Scientist: A phenylalanine on a helix, with aspartates close by, marks this site on the KEOPS complex Pcc1-like subunit from Methanobacteriales. The target sequence is: MKIKATITFCYQNDKQAEVAFKSLLPDNMGYLESRQSHNSLICNLKGKSLKTILSTADDLIFSEMLVEKVLEIQ

The binder is an antibody Fv, starting as: VH: QVQLVQSGAEVKKPGSSVKVSCKASGYTFTSYKIHWVRQAPGQGLEWIGVIDPSLGAAAYNQKFKGRATITADKSTSTAYMELSSLRSEDTAVYYCARWQVRDPDSPRDVAVWGQGTLVTVSS VL: QIQLTQSPSSLSASVGDRVTITCSASSSDFFVYWYQQKPGKAPKAWIYKDSNLASGVPSRFSGSGSGTDYTLTISSLQPEDFATYYCQQRSLGSWTFGGGTKVEIK

Colleague: Every structure and outcome here reflects a computed picture of the interface rather than a measurement. Numbering is sequential along each chain. HC and LC mark the binder's heavy and light chains, and unprefixed residue numbers belong to the target.

At the start, HC Lys33, HC Val50 and HC Ala59 surround that phenylalanine, Phe62. HC Arg102 forms salt bridges with Asp27 and Asp59, while the light chain covers the stretch from Lys51 to Asp58.

Scientist: As a first step, is LC Phe31Leu neutral for binding?

Colleague: Yes, it is predicted to be neutral, so the start remains the best design so far. In CDR-L1, leucine lies against Lys51, Thr52 and Ser55 just as phenylalanine does, which suggests this patch needs no aromatic ring.

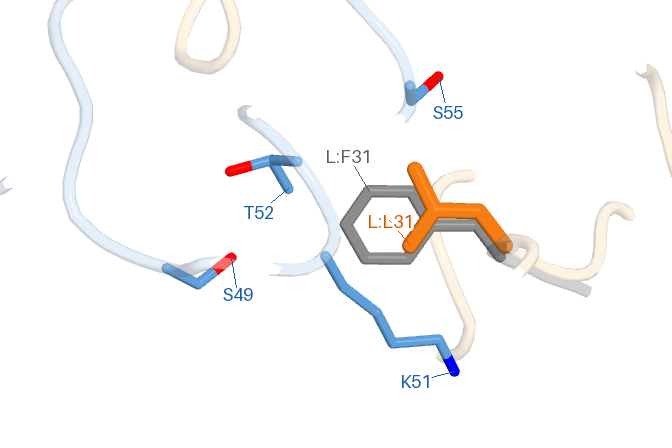
LC Phe31Leu, with the old side chain gray, the new one orange, and target residues including Lys51, Thr52 and Ser55 blue. In every panel, a dashed line is a polar contact in that particular model; the description keeps to bonds found in a majority of the models.

Scientist: Does LC Gly93Met give better affinity than the start?

Colleague: No, predicted affinity is poorer. This CDR-L3 glycine only grazes Asp58 and Phe62. Methionine rests against Phe62, while HC Lys33 switches its salt bridge from Asp59 to Asp27. The added bulk may disturb the surrounding fit.

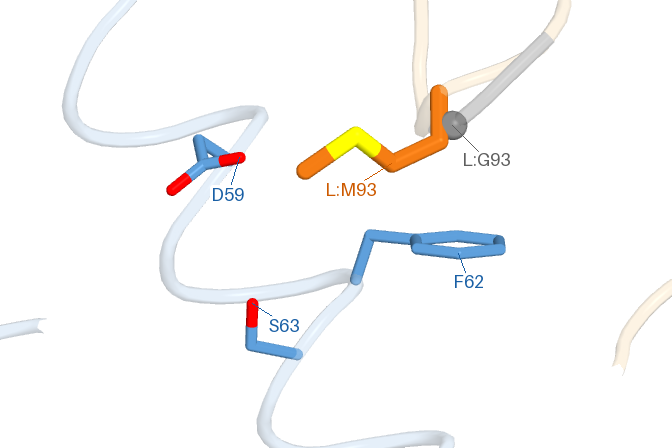
LC Gly93Met beside target Asp59, Phe62 and Ser63.

Scientist: If we make LC Asp50Glu, do we lose affinity?

Colleague: No, modelled affinity is kept. Either acid in CDR-L2 forms a salt bridge with Lys51. The longer glutamate also lies along that lysine, to no evident benefit. Neutral substitutions like this are not carried forward.

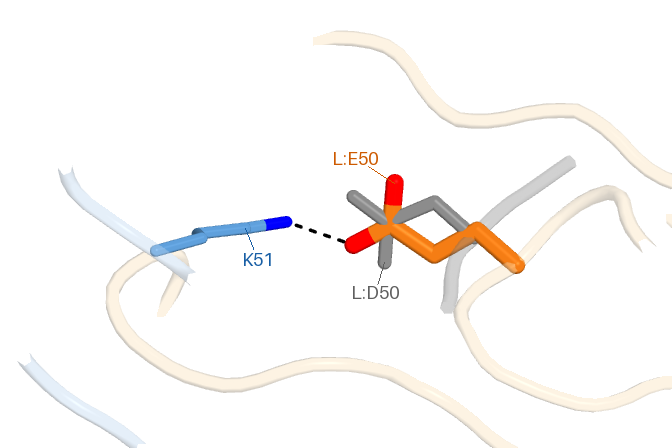
LC Asp50Glu with target Lys51.

Scientist: How does HC Pro104Met affect the favourability of binding?

Colleague: It is essentially unaffected in the prediction. The CDR-H3 proline skims Tyr31 and Lys46, whereas methionine settles against Lys46 and Thr56. The contacts don't explain why that extra packing brings nothing.

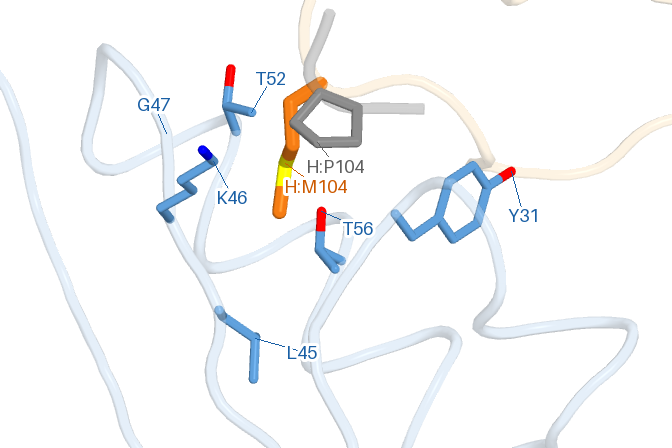
HC Pro104Met near target Tyr31, Lys46 and Thr56.

Scientist: Is LC Ser91Arg a neutral change?

Colleague: Yes, it is computed as neutral. The CDR-L3 serine hydrogen-bonds to Asp58, which arginine hardly contacts, and LC Phe30 picks up Leu54. Placing a positive charge near an acid does not guarantee a salt bridge.

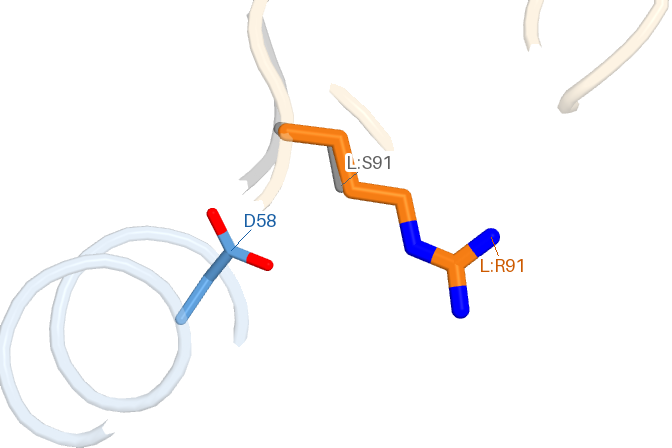
LC Ser91Arg with target Asp58.

Scientist: Does LC Gly93Phe improve affinity?

Colleague: No, predicted affinity is far poorer. Where glycine makes only glancing contact, the ring presses on Phe62 and Met65, and LC Ser91 loses its hydrogen bond to Asp58. The new hydrophobic contact probably comes at the cost of the loop's fit.

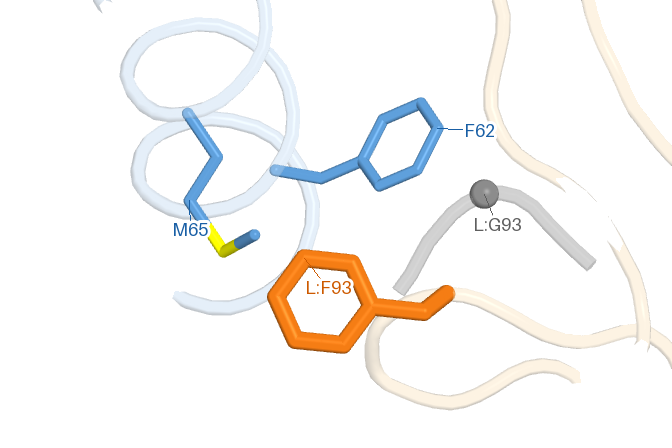
LC Gly93Phe beside target Phe62 and Met65.

Scientist: Do we lose affinity with LC Gly93Ser?

Colleague: Yes, modelled affinity falls. Serine adds a hydrogen bond to Asp59 and contact with Phe62, but the bond from LC Ser91 to Asp58 again disappears. Since even a small polar side chain costs something, I infer that this position needs glycine's minimal size or backbone freedom.

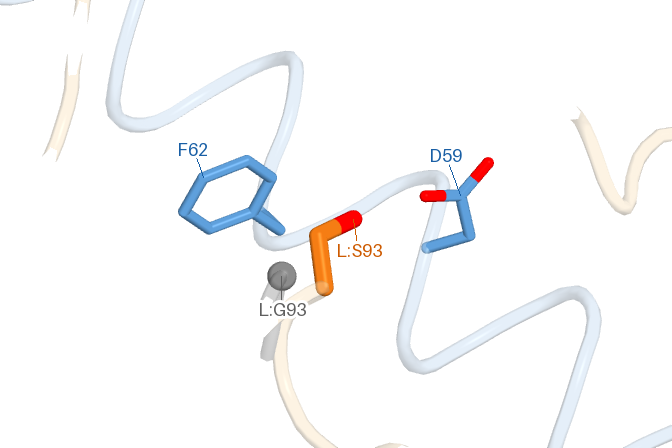
LC Gly93Ser beside target Asp59 and Phe62.

Scientist: What does HC Ala58Tyr do to the favourability of binding?

Colleague: It is predicted to stay about the same. This CDR-H2 residue hydrogen-bonds to Lys69 through its backbone, which tyrosine offers just as alanine does.

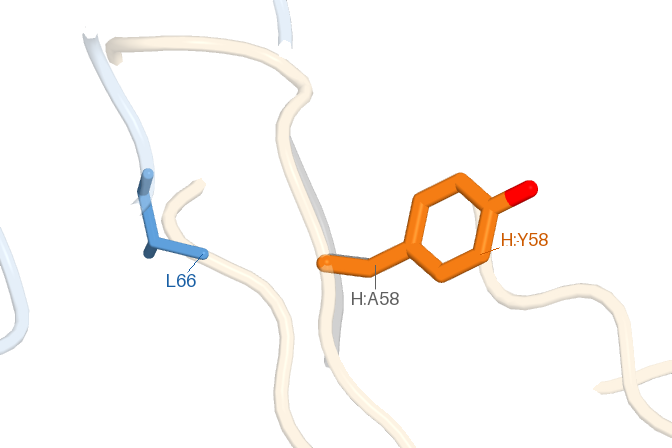
HC Ala58Tyr near target Leu66.

Scientist: Is LC Leu92Asn neutral as far as binding goes?

Colleague: Yes, neutral by prediction. The backbone hydrogen bond from this CDR-L3 position to Asp58 survives, though leucine's packing there goes. So does the bond from LC Ser91, so its loss alone is unlikely to explain the results at LC Gly93.

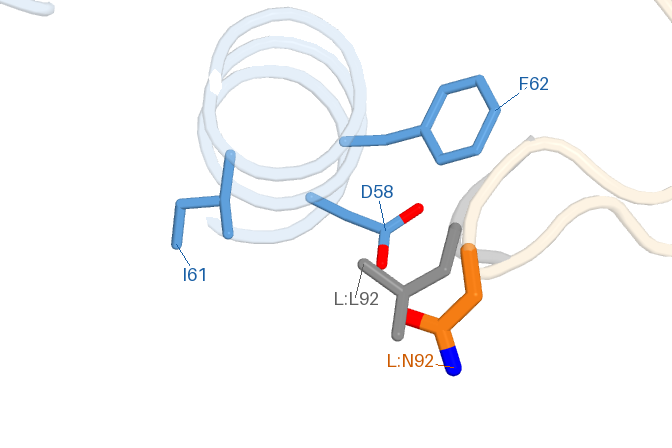
LC Leu92Asn with target Asp58, Ile61 and Phe62.

Scientist: Does LC Phe31Glu give better affinity than the best design so far?

Colleague: No, expected affinity is about equal. Glutamate still touches Lys51, without a salt bridge, and gives up Thr52 and Ser55. Elsewhere, HC Pro104 gains contact with Thr52 and HC Arg102 loses Tyr31.

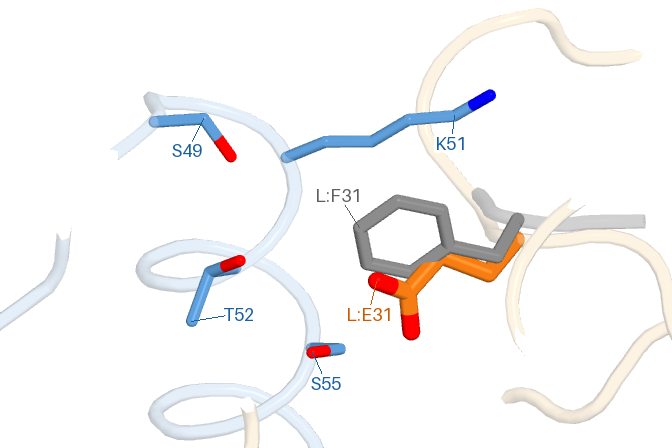
LC Phe31Glu near target Lys51, Thr52 and Ser55.

Scientist: If we make HC Val101Lys, do we lose affinity?

Colleague: No, we gain predicted affinity, and this becomes the best design so far. The CDR-H3 valine touches Asp59, while lysine reaches Tyr31 as well. HC Lys33 trades its salt bridge with Asp59 for one with Asp27, and HC Leu55 gains Val70. Those two shifts also accompany the detrimental LC Gly93Met, so the likelier cause is lysine's longer reach and positive charge in an acidic region.

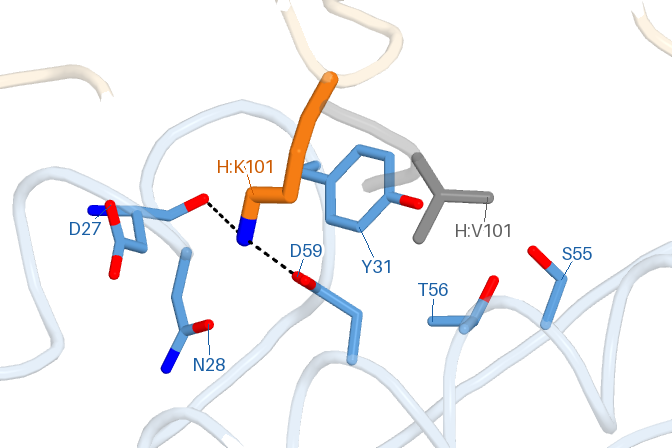
HC Val101Lys among target Asp27, Tyr31 and Asp59.

Scientist: With that lysine carried forward, how does HC Gln100Arg affect the favourability of binding?

Colleague: It is computed to be unaffected. Glutamine at this CDR-H3 position has no lasting contact with the target. Arginine finds the backbone of Pro26 with a hydrogen bond, but pairs with no acid. Extra positive charge alone seems insufficient.

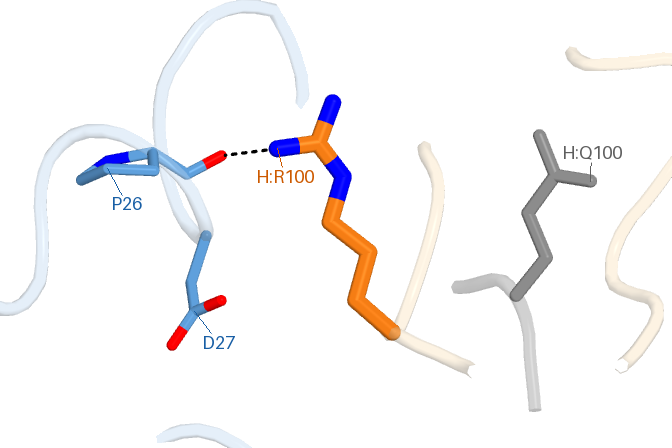
HC Gln100Arg beside target Pro26 and Asp27.

Scientist: Is LC Phe31Glu neutral in this background?

Colleague: Yes, it is again predicted to be neutral. Glutamate keeps the contact with Lys51 and replaces the ring's packing against Thr52 and Ser55 with a hydrogen bond to Ser55. Several heavy-chain contacts also shift, with no net benefit, so phenylalanine stays.

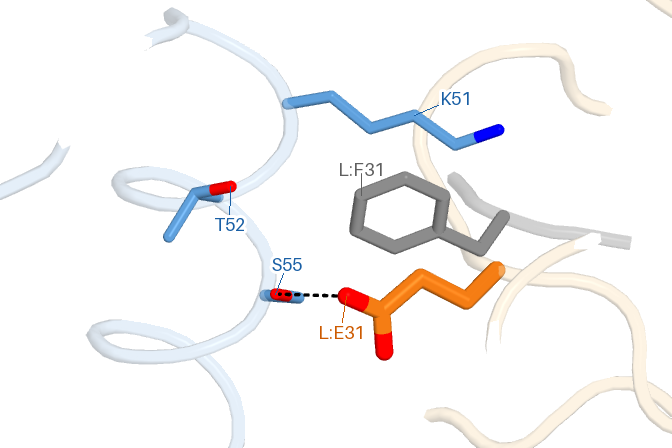
LC Phe31Glu with target Lys51, Thr52 and Ser55.

Scientist: Does HC Ala58Gly give better affinity?

Colleague: No, modelled affinity is about equal. The hydrogen bond to Lys69 persists with glycine, alanine or tyrosine, as one would expect of a contact made by the main chain.

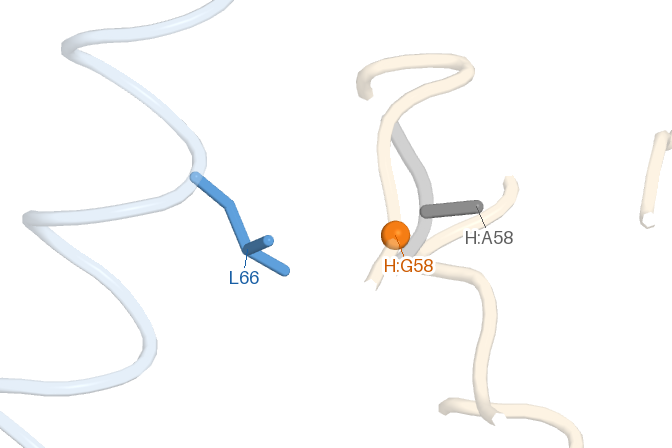
HC Ala58Gly near target Leu66.

Scientist: Does LC Leu92Ile cost us affinity?

Colleague: No, predicted affinity holds. In this background leucine touches Asp58, Ile61 and Phe62. Isoleucine exchanges Ile61 for Met65 and keeps the backbone bond to Asp58, apparently an even trade of hydrophobic neighbours.

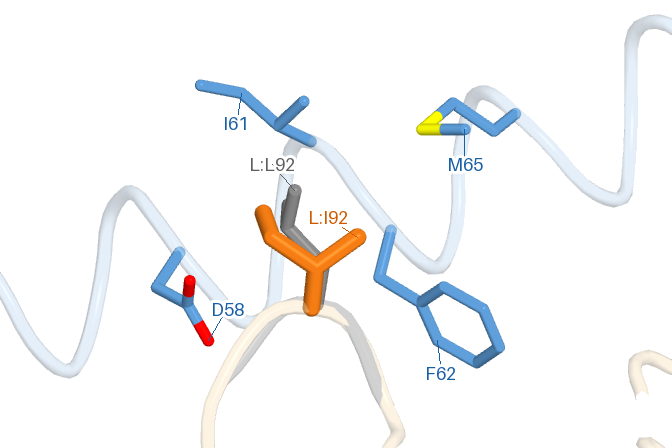
LC Leu92Ile among target Asp58, Ile61, Phe62 and Met65.

Scientist: How is the favourability of binding affected by HC Lys33Tyr?

Colleague: It goes up in the prediction, making this the best design so far. The CDR-H1 lysine pairs with Asp27, hydrogen-bonds to Ser63 and touches Phe62 and Leu66. Tyrosine instead lies against Phe62 and Asp59 and hydrogen-bonds to the latter, while HC Lys101 takes over the salt bridge with Asp27. The gain may come from this division of labour, with tyrosine suiting a spot that is both aromatic and acidic.

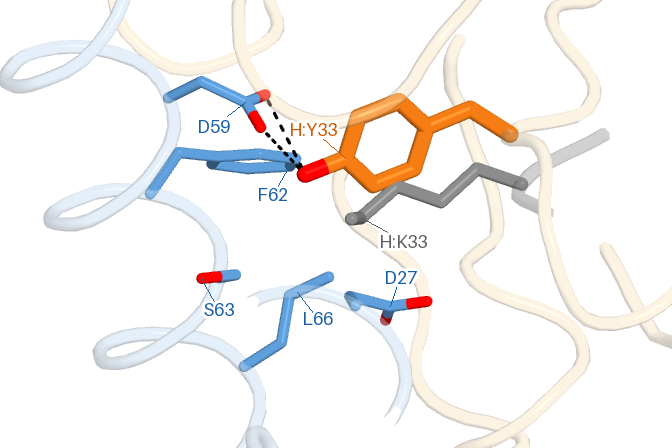
HC Lys33Tyr among target Asp27, Asp59, Phe62, Ser63 and Leu66.

Scientist: Keeping that tyrosine, is LC Arg90Thr a neutral step?

Colleague: Yes, it is computed as neutral. The CDR-L3 arginine's salt bridge with Asp59 is lost, and threonine only brushes Asp58. Perhaps the bridge is dispensable because the heavy chain already engages Asp59.

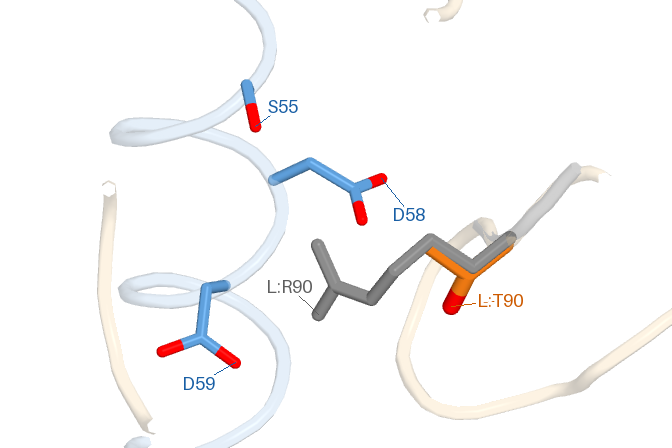
LC Arg90Thr near target Ser55, Asp58 and Asp59.

Scientist: Does HC Lys101Pro give better affinity than the best design so far?

Colleague: No, predicted affinity is poorer, so lysine stays. Proline gives up the packing and salt bridge with Asp27 and scarcely reaches Asp59. A new hydrogen bond from HC Tyr33 to Ser63 does not make up the difference. Lost reach and charge are plausible causes, and proline may also constrain the loop.

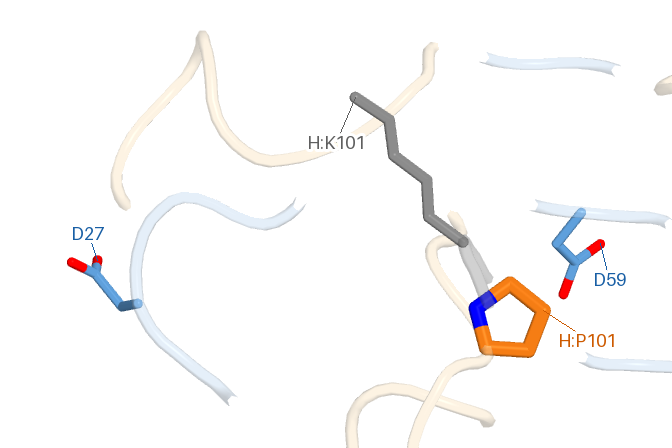
HC Lys101Pro with target Asp27 and Asp59.

Scientist: Which design ranks highest overall?

Colleague: The one carrying HC Lys33Tyr + HC Val101Lys. Its predicted binding is far better than the start's, and its interface is modelled with confidence. Its sequence is: VH: QVQLVQSGAEVKKPGSSVKVSCKASGYTFTSYYIHWVRQAPGQGLEWIGVIDPSLGAAAYNQKFKGRATITADKSTSTAYMELSSLRSEDTAVYYCARWQKRDPDSPRDVAVWGQGTLVTVSS VL: QIQLTQSPSSLSASVGDRVTITCSASSSDFFVYWYQQKPGKAPKAWIYKDSNLASGVPSRFSGSGSGTDYTLTISSLQPEDFATYYCQQRSLGSWTFGGGTKVEIK

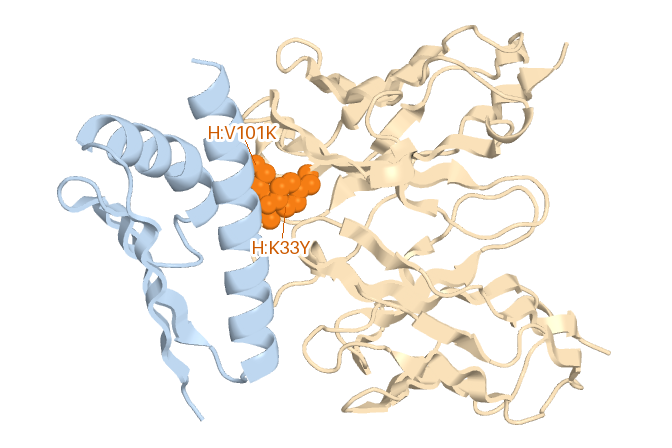
The final complex, with the target pale blue, the binder pale orange, and the side chains of HC Tyr33 and HC Lys101 as orange spheres.

Scientist: So what does this target want from a binder?

Colleague: The predictions favour long, positive side chains placed at the acidic patch, with HC Lys101 pairing with Asp27 and HC Arg102 with Asp59. With that lysine present, they prefer tyrosine at HC position 33, where it can both meet Phe62 and hydrogen-bond to Asp59.

Nonpolar side chains cover the neighbouring hydrophobic surface: HC Val50 and HC Ala59 on Phe62, and HC Leu55 and HC Ala57 around Leu66. These four and HC Arg102 are never varied, so their roles rest on modelled contacts alone.

Elsewhere there is latitude. Either acid at LC position 50 pairs with Lys51, and LC position 31 accepts aromatic, aliphatic or acidic side chains. HC position 58 and LC position 92 hold Lys69 and Asp58 through their backbones and tolerate the replacements tried.

The predictions argue against proline at HC position 101 and against replacing LC Gly93, where serine, methionine and especially phenylalanine all add contacts yet lower the expected affinity.